The target is a DUF493 domain-containing protein from Campylobacterota, and the sequence used here may cover just one domain of it.

Target sequence: MKELKDFDQKVKIEYPTIWRYKVIGENAKKTREAIESVTNRPTTITFSKQSNRGKYQSFNADIMVHSEEERENIYQELKAHKDVKMVL

The site spans two helices and nearby loops, and the binder is an antibody Fv.

Starting design: VH: QVQLVQSGAEVKKPGSSVKVSCKASGGTFKKFNIHWVRQAPGQGLEWMGIIKIILGRTYYNQRFKGRVTITADESTSTAYMELSSLRSEDTAVYYCARTDTSPGRIYAPDVWGQGTLVTVSS VL: DIVMTQTPLSLSVTPGQPASISCRSSQSLQYSPGYSSLHWYLQKPGQSPQLLIYEASKRFSGVPDRFSGSGSGTDFTLKISRVEAEDVGVYYCMQGLHYPYTFGQGTKLEIK

Structure prediction before any mutation:
Amino acid sequence: MKELKDFDQKVKIEYPTIWRYKVIGENAKKTREAIESVTNRPTTITFSKQSNRGKYQSFNADIMVHSEEERENIYQELKAHKDVKMVL
Amino acid sequence: QVQLVQSGAEVKKPGSSVKVSCKASGGTFKKFNIHWVRQAPGQGLEWMGIIKIILGRTYYNQRFKGRVTITADESTSTAYMELSSLRSEDTAVYYCARTDTSPGRIYAPDVWGQGTLVTVSS
Amino acid sequence: DIVMTQTPLSLSVTPGQPASISCRSSQSLQYSPGYSSLHWYLQKPGQSPQLLIYEASKRFSGVPDRFSGSGSGTDFTLKISRVEAEDVGVYYCMQGLHYPYTFGQGTKLEIK
């Protein structure tokens, strides 16, 4: 399982790979729905953590990506969704 | 029940543009992804692009080299495809089709418009 | 672009007999274990395409159970256990994983 931070040393990413997006929102149900609407396919979503007295919910979305373009597109789509506060 | 109703057939001259409309009824339009697919006479299906309405993002088949513009108007529940610099090879039936992004949905275009014949002739 | 190759391109079937259509993709269509972004459509004469099978093997609502899909990765099959007159038309496979989305060339099914 790979995350962007794992490539600090400019290692080439070999595709396809499962990429973990950390998706943060204020409403757990709406955040899960946002992930599903972006991926347009069945997606493994796991709860990661809760912060700020439960104000923010963090989920991991594990998505098989087949190119850097697809990986970036999914990131930008998650980031663009109105119910998503942050994507890591 | 979701329906997609497209604008009527058009006859165009080479070098001009055409804008085809696709009006949705039923469902929640902002949760649709709208695909545009064309079919030249006697030929197969060719995907032109998609608009993801809730995200405000579009993706195009680069084969069209920037000649295609796909837009949507949420207030009228209508998607549009504009094809510019028309050539005789653009003579085709143009379809819109939707994928529903609501939870529990089918991850394929499952509702299609009736098609719009665009004829490009000199 | 992912190339989708259908065989045969034309098929003539006696009513009541089975039919089988193959679709091969130039790259894997698997996006999760057990899940492939491969769909089957029927376009009847003079009509818009209609969804038959999605995600390789899932039958769309209202599609008769004589239609079945199978396969994974790069090789997929649509089967009709007993062909009926209403099954006439052109069958297309489609991949919905990588932009641009692409279709197979089509398989024309006729009644013999």
């Amino acid at each position: 399982m790979k995350e962007l931070k794992d490539f600090d040393q400019k290692v080439k990413i070999e595709y396809p790979t499962i990429w973990r997006y950390k998706v943060i929102g204020e409403n757990a149900k709406k955040t899960r729905e946002a992930i599903e609407s972006v991926t347009n396919r069945p997606t493994t979503i796991t709860f990661s953590k809760q912060s700020n007295r439960g104000k923010y919910q963090s989920f991991n979305a594990d998505i098989m990506v087949h190119s850097e373009e697809e990986r970036e597109n999914i990131y930008q789509e998650l980031k663009a969704h109105k119910d998503v506060k942050m994507v890591l | 029940q979701v329906q997609l109703v497209q604008s009527g057939a058009e006859v165009k001259k080479p070098g001009s543009s055409v804008k085809v409309s696709c009006k949705a009824s039923g469902g929640t339009f902002k949760k649709f992804n709208i695909h545009w697919v064309r079919q030249a006479p006697g030929q197969g299906l060719e995907w032109m692009g998609i608009i993801k309405i809730i995200l405000g993002r579009t993706y195009y088949n680069q084969r069209f080299k920037g000649r295609v513009t796909i837009t949507a108007d949420e207030s009228t529940s209508t998607a549009y495809m504009e094809l510019s610099s028309l050539r005789s090879e653009d003579t085709a039936v143009y379809y819109c089709a939707r994928t529903d992004t609501s939870p529990g949905r089918i991850y394929a275009p499952d509702v299609w418009g009736q098609g719009t014949l665009v004829t490009v002739s000199s | 672009d992912i190339v989708m190759t259908q065989t045969p391109l034309s098929l003539s079937v006696t009513p009541g007999q089975p039919a089988s259509i193959s679709c091969r993709s130039s790259q894997s269509l698997q996006y999760s274990p057990g899940y492939s972004s491969l769909h089957w459509y029927l376009q009847k004469p003079g009509q818009s395409p209609q969804l038959l099978i999605y995600e390789a093997s899932k039958r769309f609502s209202g599609v008769p159970d004589r239609f079945s899909g199978s396969g994974s990765g790069t090789d997929f099959t649509l089967k009709i256990s007993r062909v009926e007159a209403e099954d006439v038309g052109v069958y297309y496979c489609m991949q919905g994983l990588h932009y641009p989305y692409t279709f197979g060339q089509g398989t024309k099914l006729e009644i013999k």

Binder residues are marked VH or VL, unmarked residues belong to the target, and numbering runs sequentially along each chain. All structures and outcomes here are computed predictions, not laboratory measurements.

At the start, VH K52, L55, R57 and Y59 gather around the target's helical E77. VH Y107 and VL Y31 meet the loop at R41 and P42, while VL Q30, L97 and H98 contact the target's H66. Each step modifies the baseline, the best design so far.

## Step 1: VH I54S

Does VH I54S make the binder stick better? No, predicted binding worsens. The isoleucine only grazes H81, and the serine variant has no reliably modelled pose. Losing a hydrophobic side chain may matter, but so light a contact explains little.

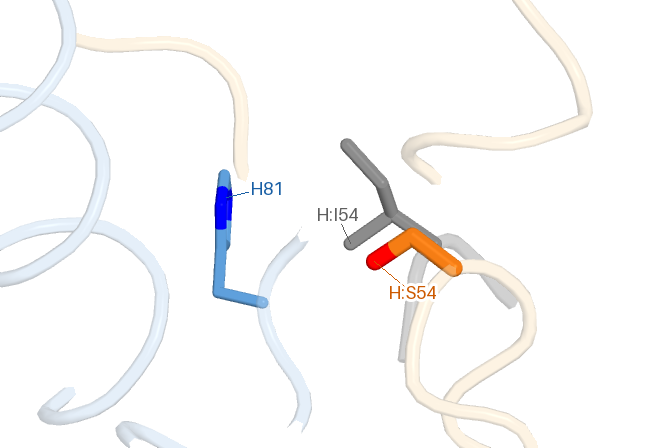
VH I54S near H81, with the old side chain gray, the new one orange and the target blue. Here and below, any dashes link polar atoms that lie close in one sampled model; the text counts only contacts that most of the models share.

## Step 2: VH R57H + VL Y31V

What is VH R57H + VL Y31V likely to do to binding? Likely nothing, so the baseline stays. Histidine rests against E77 as arginine does, and valine keeps the tyrosine's contact with R41 but loses P42. Elsewhere, VH P103 gains E36 while VH L55 loses V38, so the changes may offset one another.

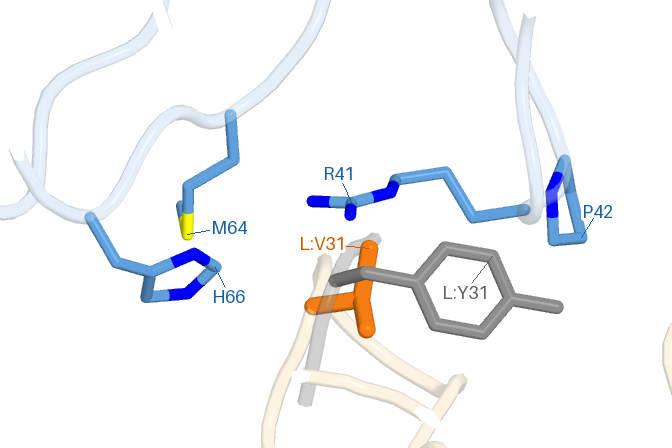
VL Y31V beside R41, P42, M64 and H66.

## Step 3: VH K30E

Good or bad for binding: VH K30E? Good, by prediction, and this becomes the baseline. The lysine has no stable target contact, whereas glutamate just reaches K82. Replacing a positive charge with a negative one near that lysine plausibly helps, even though the backbone hydrogen bond from VL Q30 to H66 disappears.

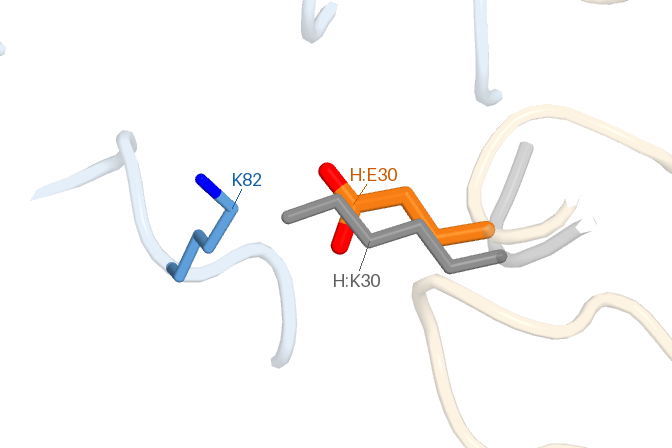
VH K30E near K82.

## Step 4: VH R105G

Does VH R105G improve binding? No, predicted binding stays roughly where it was, and the swap is dropped. Neither residue holds a contact with the target, which suggests that this long CDR-H3 side chain contributes little.

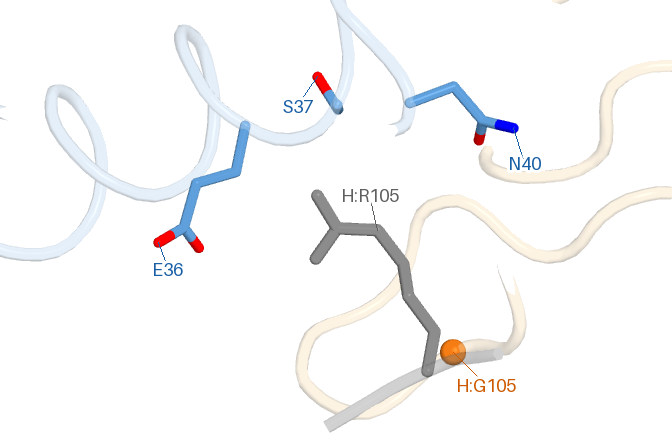
VH R105G with E36, S37 and N40.

## Step 5: VH R57K + VH Y59T + VL L97E

What should we expect from VH R57K + VH Y59T + VL L97E? Weaker predicted binding. Lysine adds a salt bridge to the existing E77 contact, and glutamate adds a hydrogen bond where leucine simply lies against H66.

However, the short threonine loses the tyrosine's packing and hydrogen bond with E77. VH L55 also leaves V38, and VL Y35 leaves P42. These losses may outweigh the new polar bonds, though no single swap can be blamed.

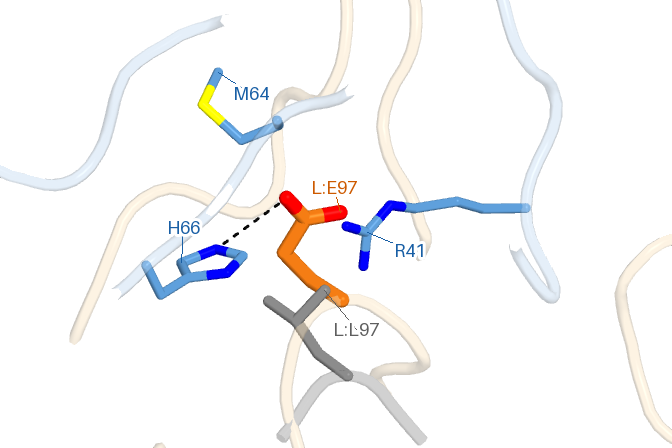
VL L97E beside R41, M64 and H66.

## Step 6: VH N33D + VH R105K

Is VH N33D + VH R105K good or bad for binding? Bad, in the prediction. Aspartate turns a faint contact with N40 into a hydrogen bond, and VH position 105 still has no steady partner. Meanwhile, VH K52 loses its salt bridge to E77 and VL Y35 loses P42. The new negative charge might draw VH K52 away from its partner, but that swap is not tested alone.

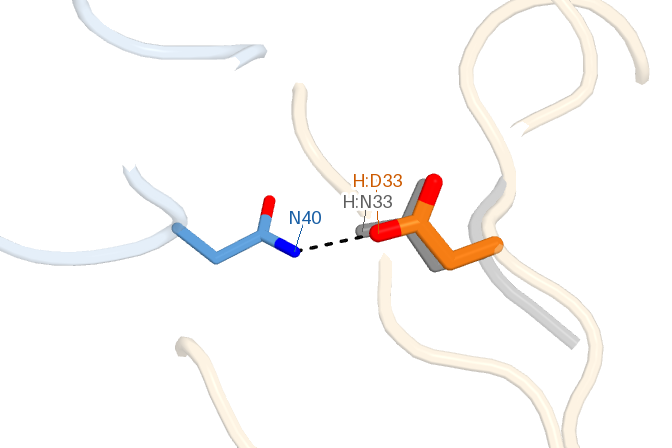
VH N33D beside N40.

## Step 7: VL L97S

Does VL L97S tighten binding? No, modelled binding is about the same, so leucine stays. Serine gives up the packing against H66 and only brushes R41 and E70, while the backbone bond from VL Q30 to H66 returns. A bulky hydrophobic residue seems dispensable here.

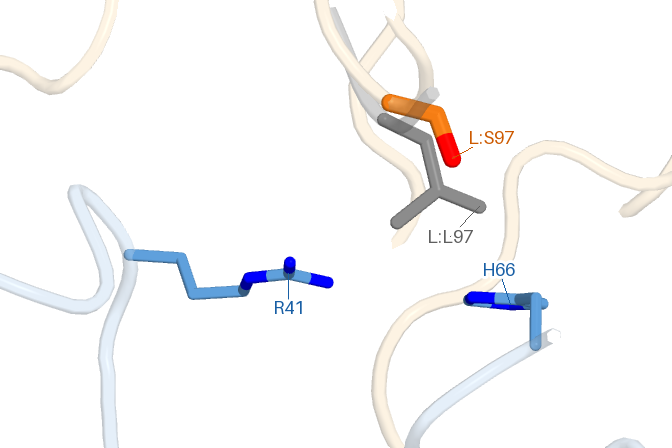
VL L97S near R41 and H66.

## Step 8: VH Y107K + VL Y31L

What is VH Y107K + VL Y31L likely to do? It greatly enhances predicted binding, and both swaps join the baseline. Beforehand, both tyrosines press on R41 and P42, with VH Y107 also touching N40. Afterwards, lysine keeps only N40, while leucine lies against N40 and R41 and hydrogen-bonds to H66 through its backbone.

VL Q30 also regains its backbone bond to H66, and VH Y59 reaches N73. Removing two large rings from the same target loop may let the Fv settle more closely, but the credit belongs to the pair.

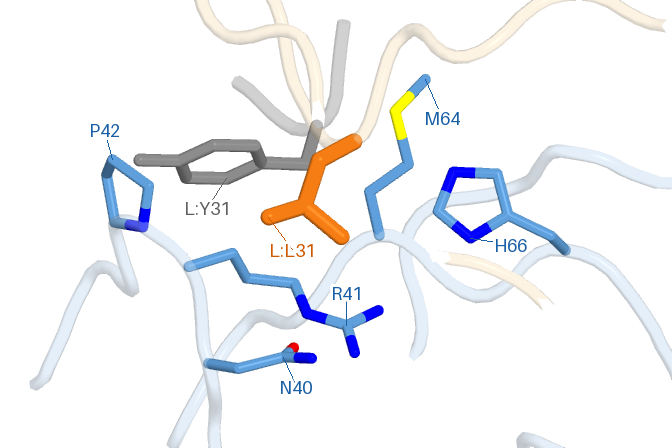
VL Y31L among N40, R41, P42, M64 and H66.

## Step 9: VH K52N + VL S32L

Good or bad: VH K52N + VL S32L? Very bad for predicted binding, and no dependable pose emerges. In the baseline, VH K52 forms a salt bridge with E77, which a short, neutral asparagine cannot make. VL S32 skims R41, P42 and M64, where leucine might be crowded. Either swap, or both, could be responsible.

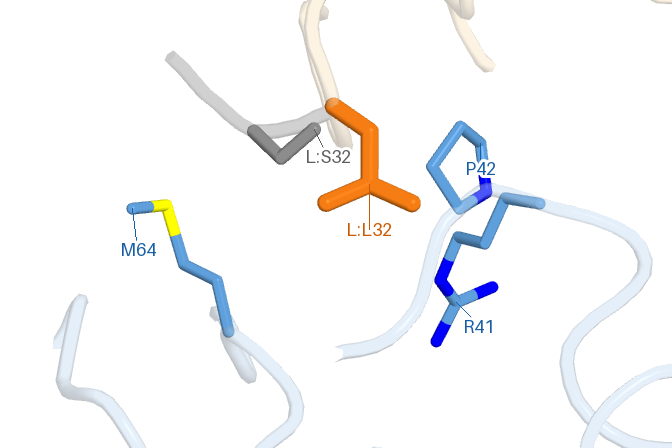
VL S32L near R41, P42 and M64.

## Step 10: VL G34D

Does VL G34D help the binder hold on? No, computed binding gets worse. Neither residue makes a lasting target contact, but VL Q30 and VL L31 lose their backbone bonds to H66, and VH Y59 loses N73.

New hydrogen bonds from VH K107 to the backbone of E36 and T39, and contact between VL L31 and P42, apparently fail to compensate. Glycine may permit a CDR-L1 shape that aspartate disfavors.

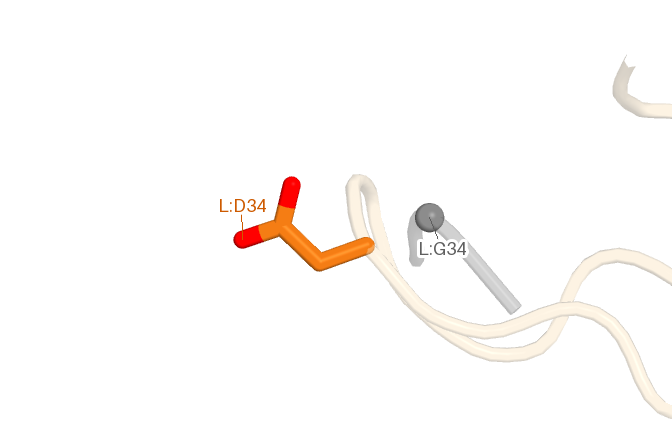
VL G34D, with no target residue close enough to draw.

## Step 11: VH L55M + VH R57Y + VH K107M

How is VH L55M + VH R57Y + VH K107M likely to affect binding? It is predicted to diminish it sharply. The swaps replace a leucine nestled against V38, E77 and H81, an arginine on E77 and a lysine on N40. Lost positive charge or a poorer hydrophobic fit could matter, but the variant's placement is too uncertain to tell.

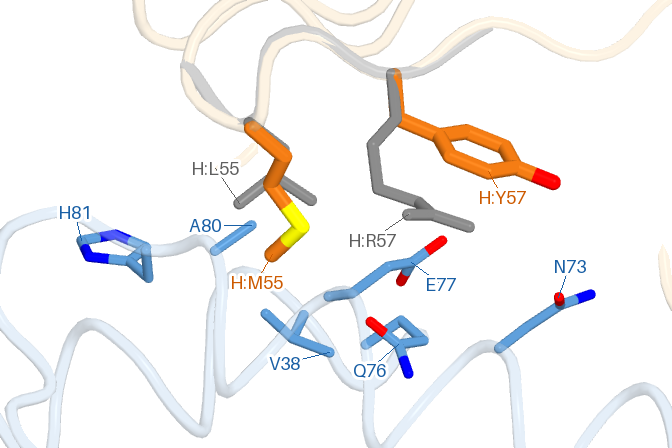
VH L55M + VH R57Y laid onto the baseline pose, near V38, N73, E77 and H81.

## Step 12: VL Q30N + VL Y35H

Is VL Q30N + VL Y35H good or bad for binding? Neither, by prediction, and the baseline stands. Asparagine preserves the bond to H66, as suits an interaction made by the backbone. Histidine replaces tyrosine against P42, suggesting that either ring serves.

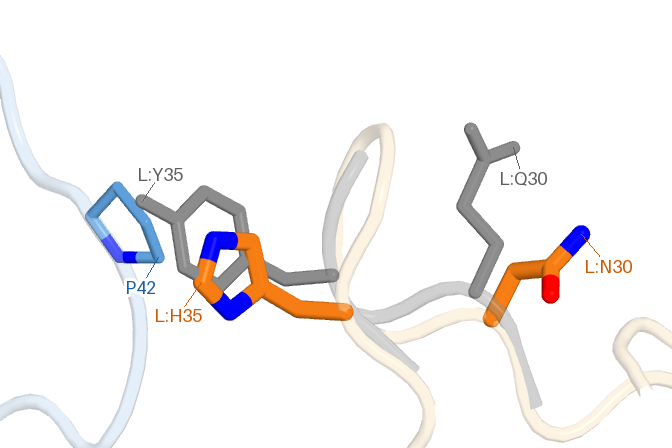
VL Q30N + VL Y35H with P42.

## Step 13: VH Y59F + VH P103A + VL L31D

Does VH Y59F + VH P103A + VL L31D strengthen binding? No, predicted binding is far worse, with no trustworthy pose. Phenylalanine lacks the hydroxyl that tyrosine can offer E77, and alanine replaces a proline resting on E33. Aspartate puts a charge where leucine fits against N40 and R41. Each is a plausible cost, and their effects cannot be separated.

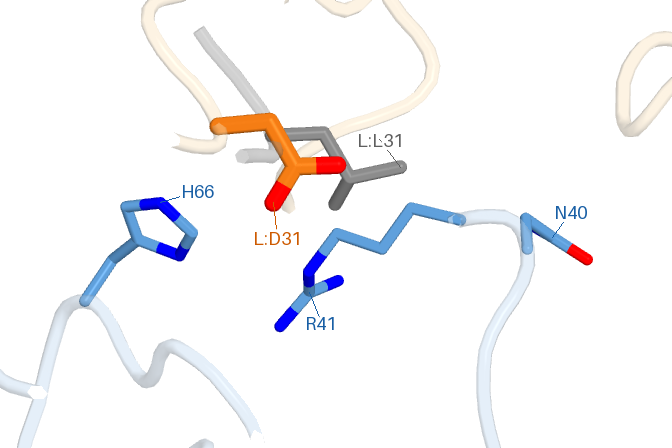
VL L31D near N40, R41 and H66.

## Step 14: VH I53P + VL Q30E + VL L97T

What is VH I53P + VL Q30E + VL L97T likely to do to binding? It is predicted to enhance it, and all three swaps are kept. VH position 53 has no steady target contact before or after. Glutamate retains the backbone bond to H66, and threonine retains the packing there.

VL S32 gains a hydrogen bond to the backbone of P42, while VH I54 loses contact with H81 and VL L31 loses its bond to H66. The loops may adjust favorably, but these contacts do not clearly explain the gain.

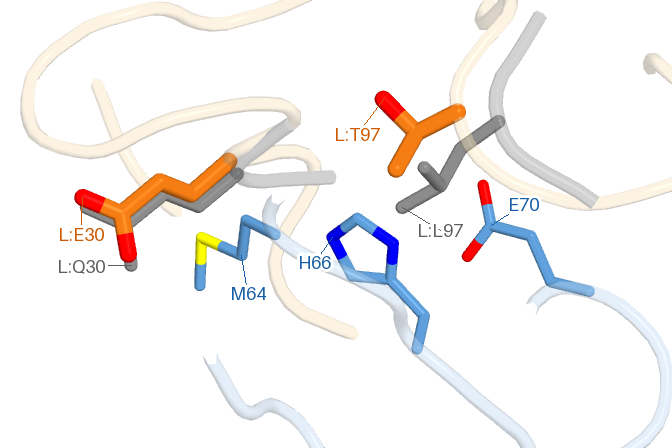
VL Q30E + VL L97T near M64, H66 and E70.

## Step 15: VH R57Y + VH T101P

Good or bad for binding: VH R57Y + VH T101P? Very bad, as modelled. Tyrosine keeps the E77 contact and adds packing and a hydrogen bond with N73. Proline keeps S37 and adds N40, and VH P103 gains E36.

Yet VH Y59 loses both its contact with N73 and its hydrogen bond to E77. The new tyrosine may displace it, or proline may strain CDR-H3. Extra contacts do not guarantee a better prediction.

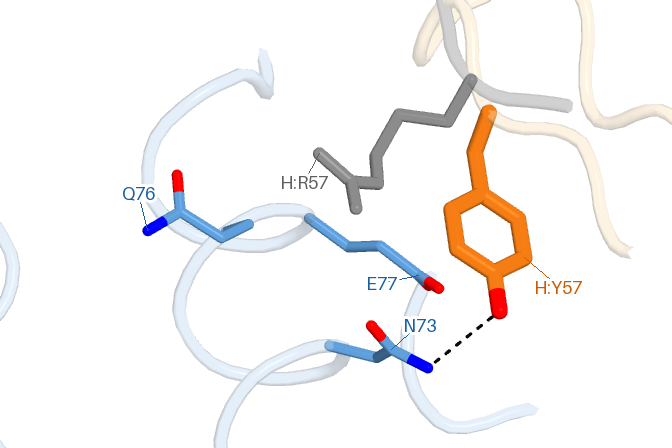
VH R57Y beside N73, Q76 and E77.

## What this target wants

The best design comes from step 14 and is predicted to bind far better than the start. It carries VH K30E + I53P + Y107K and VL Q30E + Y31L + L97T.

Final design: VH: QVQLVQSGAEVKKPGSSVKVSCKASGGTFEKFNIHWVRQAPGQGLEWMGIIKPILGRTYYNQRFKGRVTITADESTSTAYMELSSLRSEDTAVYYCARTDTSPGRIKAPDVWGQGTLVTVSS VL: DIVMTQTPLSLSVTPGQPASISCRSSQSLELSPGYSSLHWYLQKPGQSPQLLIYEASKRFSGVPDRFSGSGSGTDFTLKISRVEAEDVGVYYCMQGTHYPYTFGQGTKLEIK

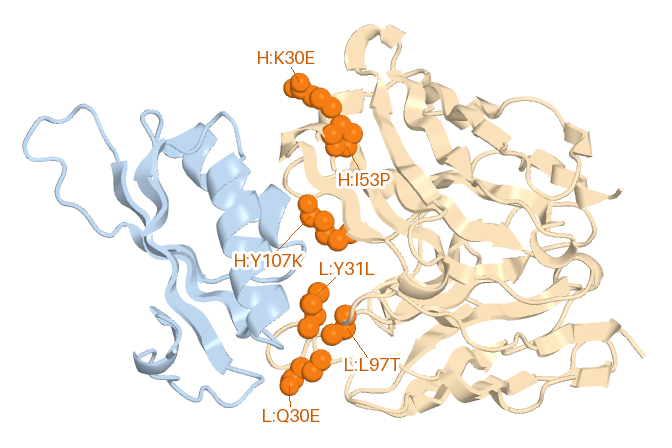
The final complex, with the target pale blue, the binder pale orange and side chains changed from the start as orange spheres.

Around E77, the predictions favor positive VH K52 and VH R57, hydrophobic VH L55 and a hydrogen-bonding tyrosine at VH 59. Near K82, they prefer glutamate to lysine at VH 30. VH T101 and VH P103 cover S37 and E33 on the other helix.

Along the loop from N40 to P42, they favor VH K107 paired with VL L31 over two tyrosines. The best design also sets small, polar VL S32 and the ring of VL Y35 against P42, with VL P33 on I18 and M64. H66 is held by the backbone of VL E30 and by packing from VL T97 and VL H98.

The predictions argue against serine at VH 54 and aspartate at VL 34, despite little direct contact at either. They also discourage combinations that add new bonds while sacrificing those from VH K52 or VH Y59 to E77.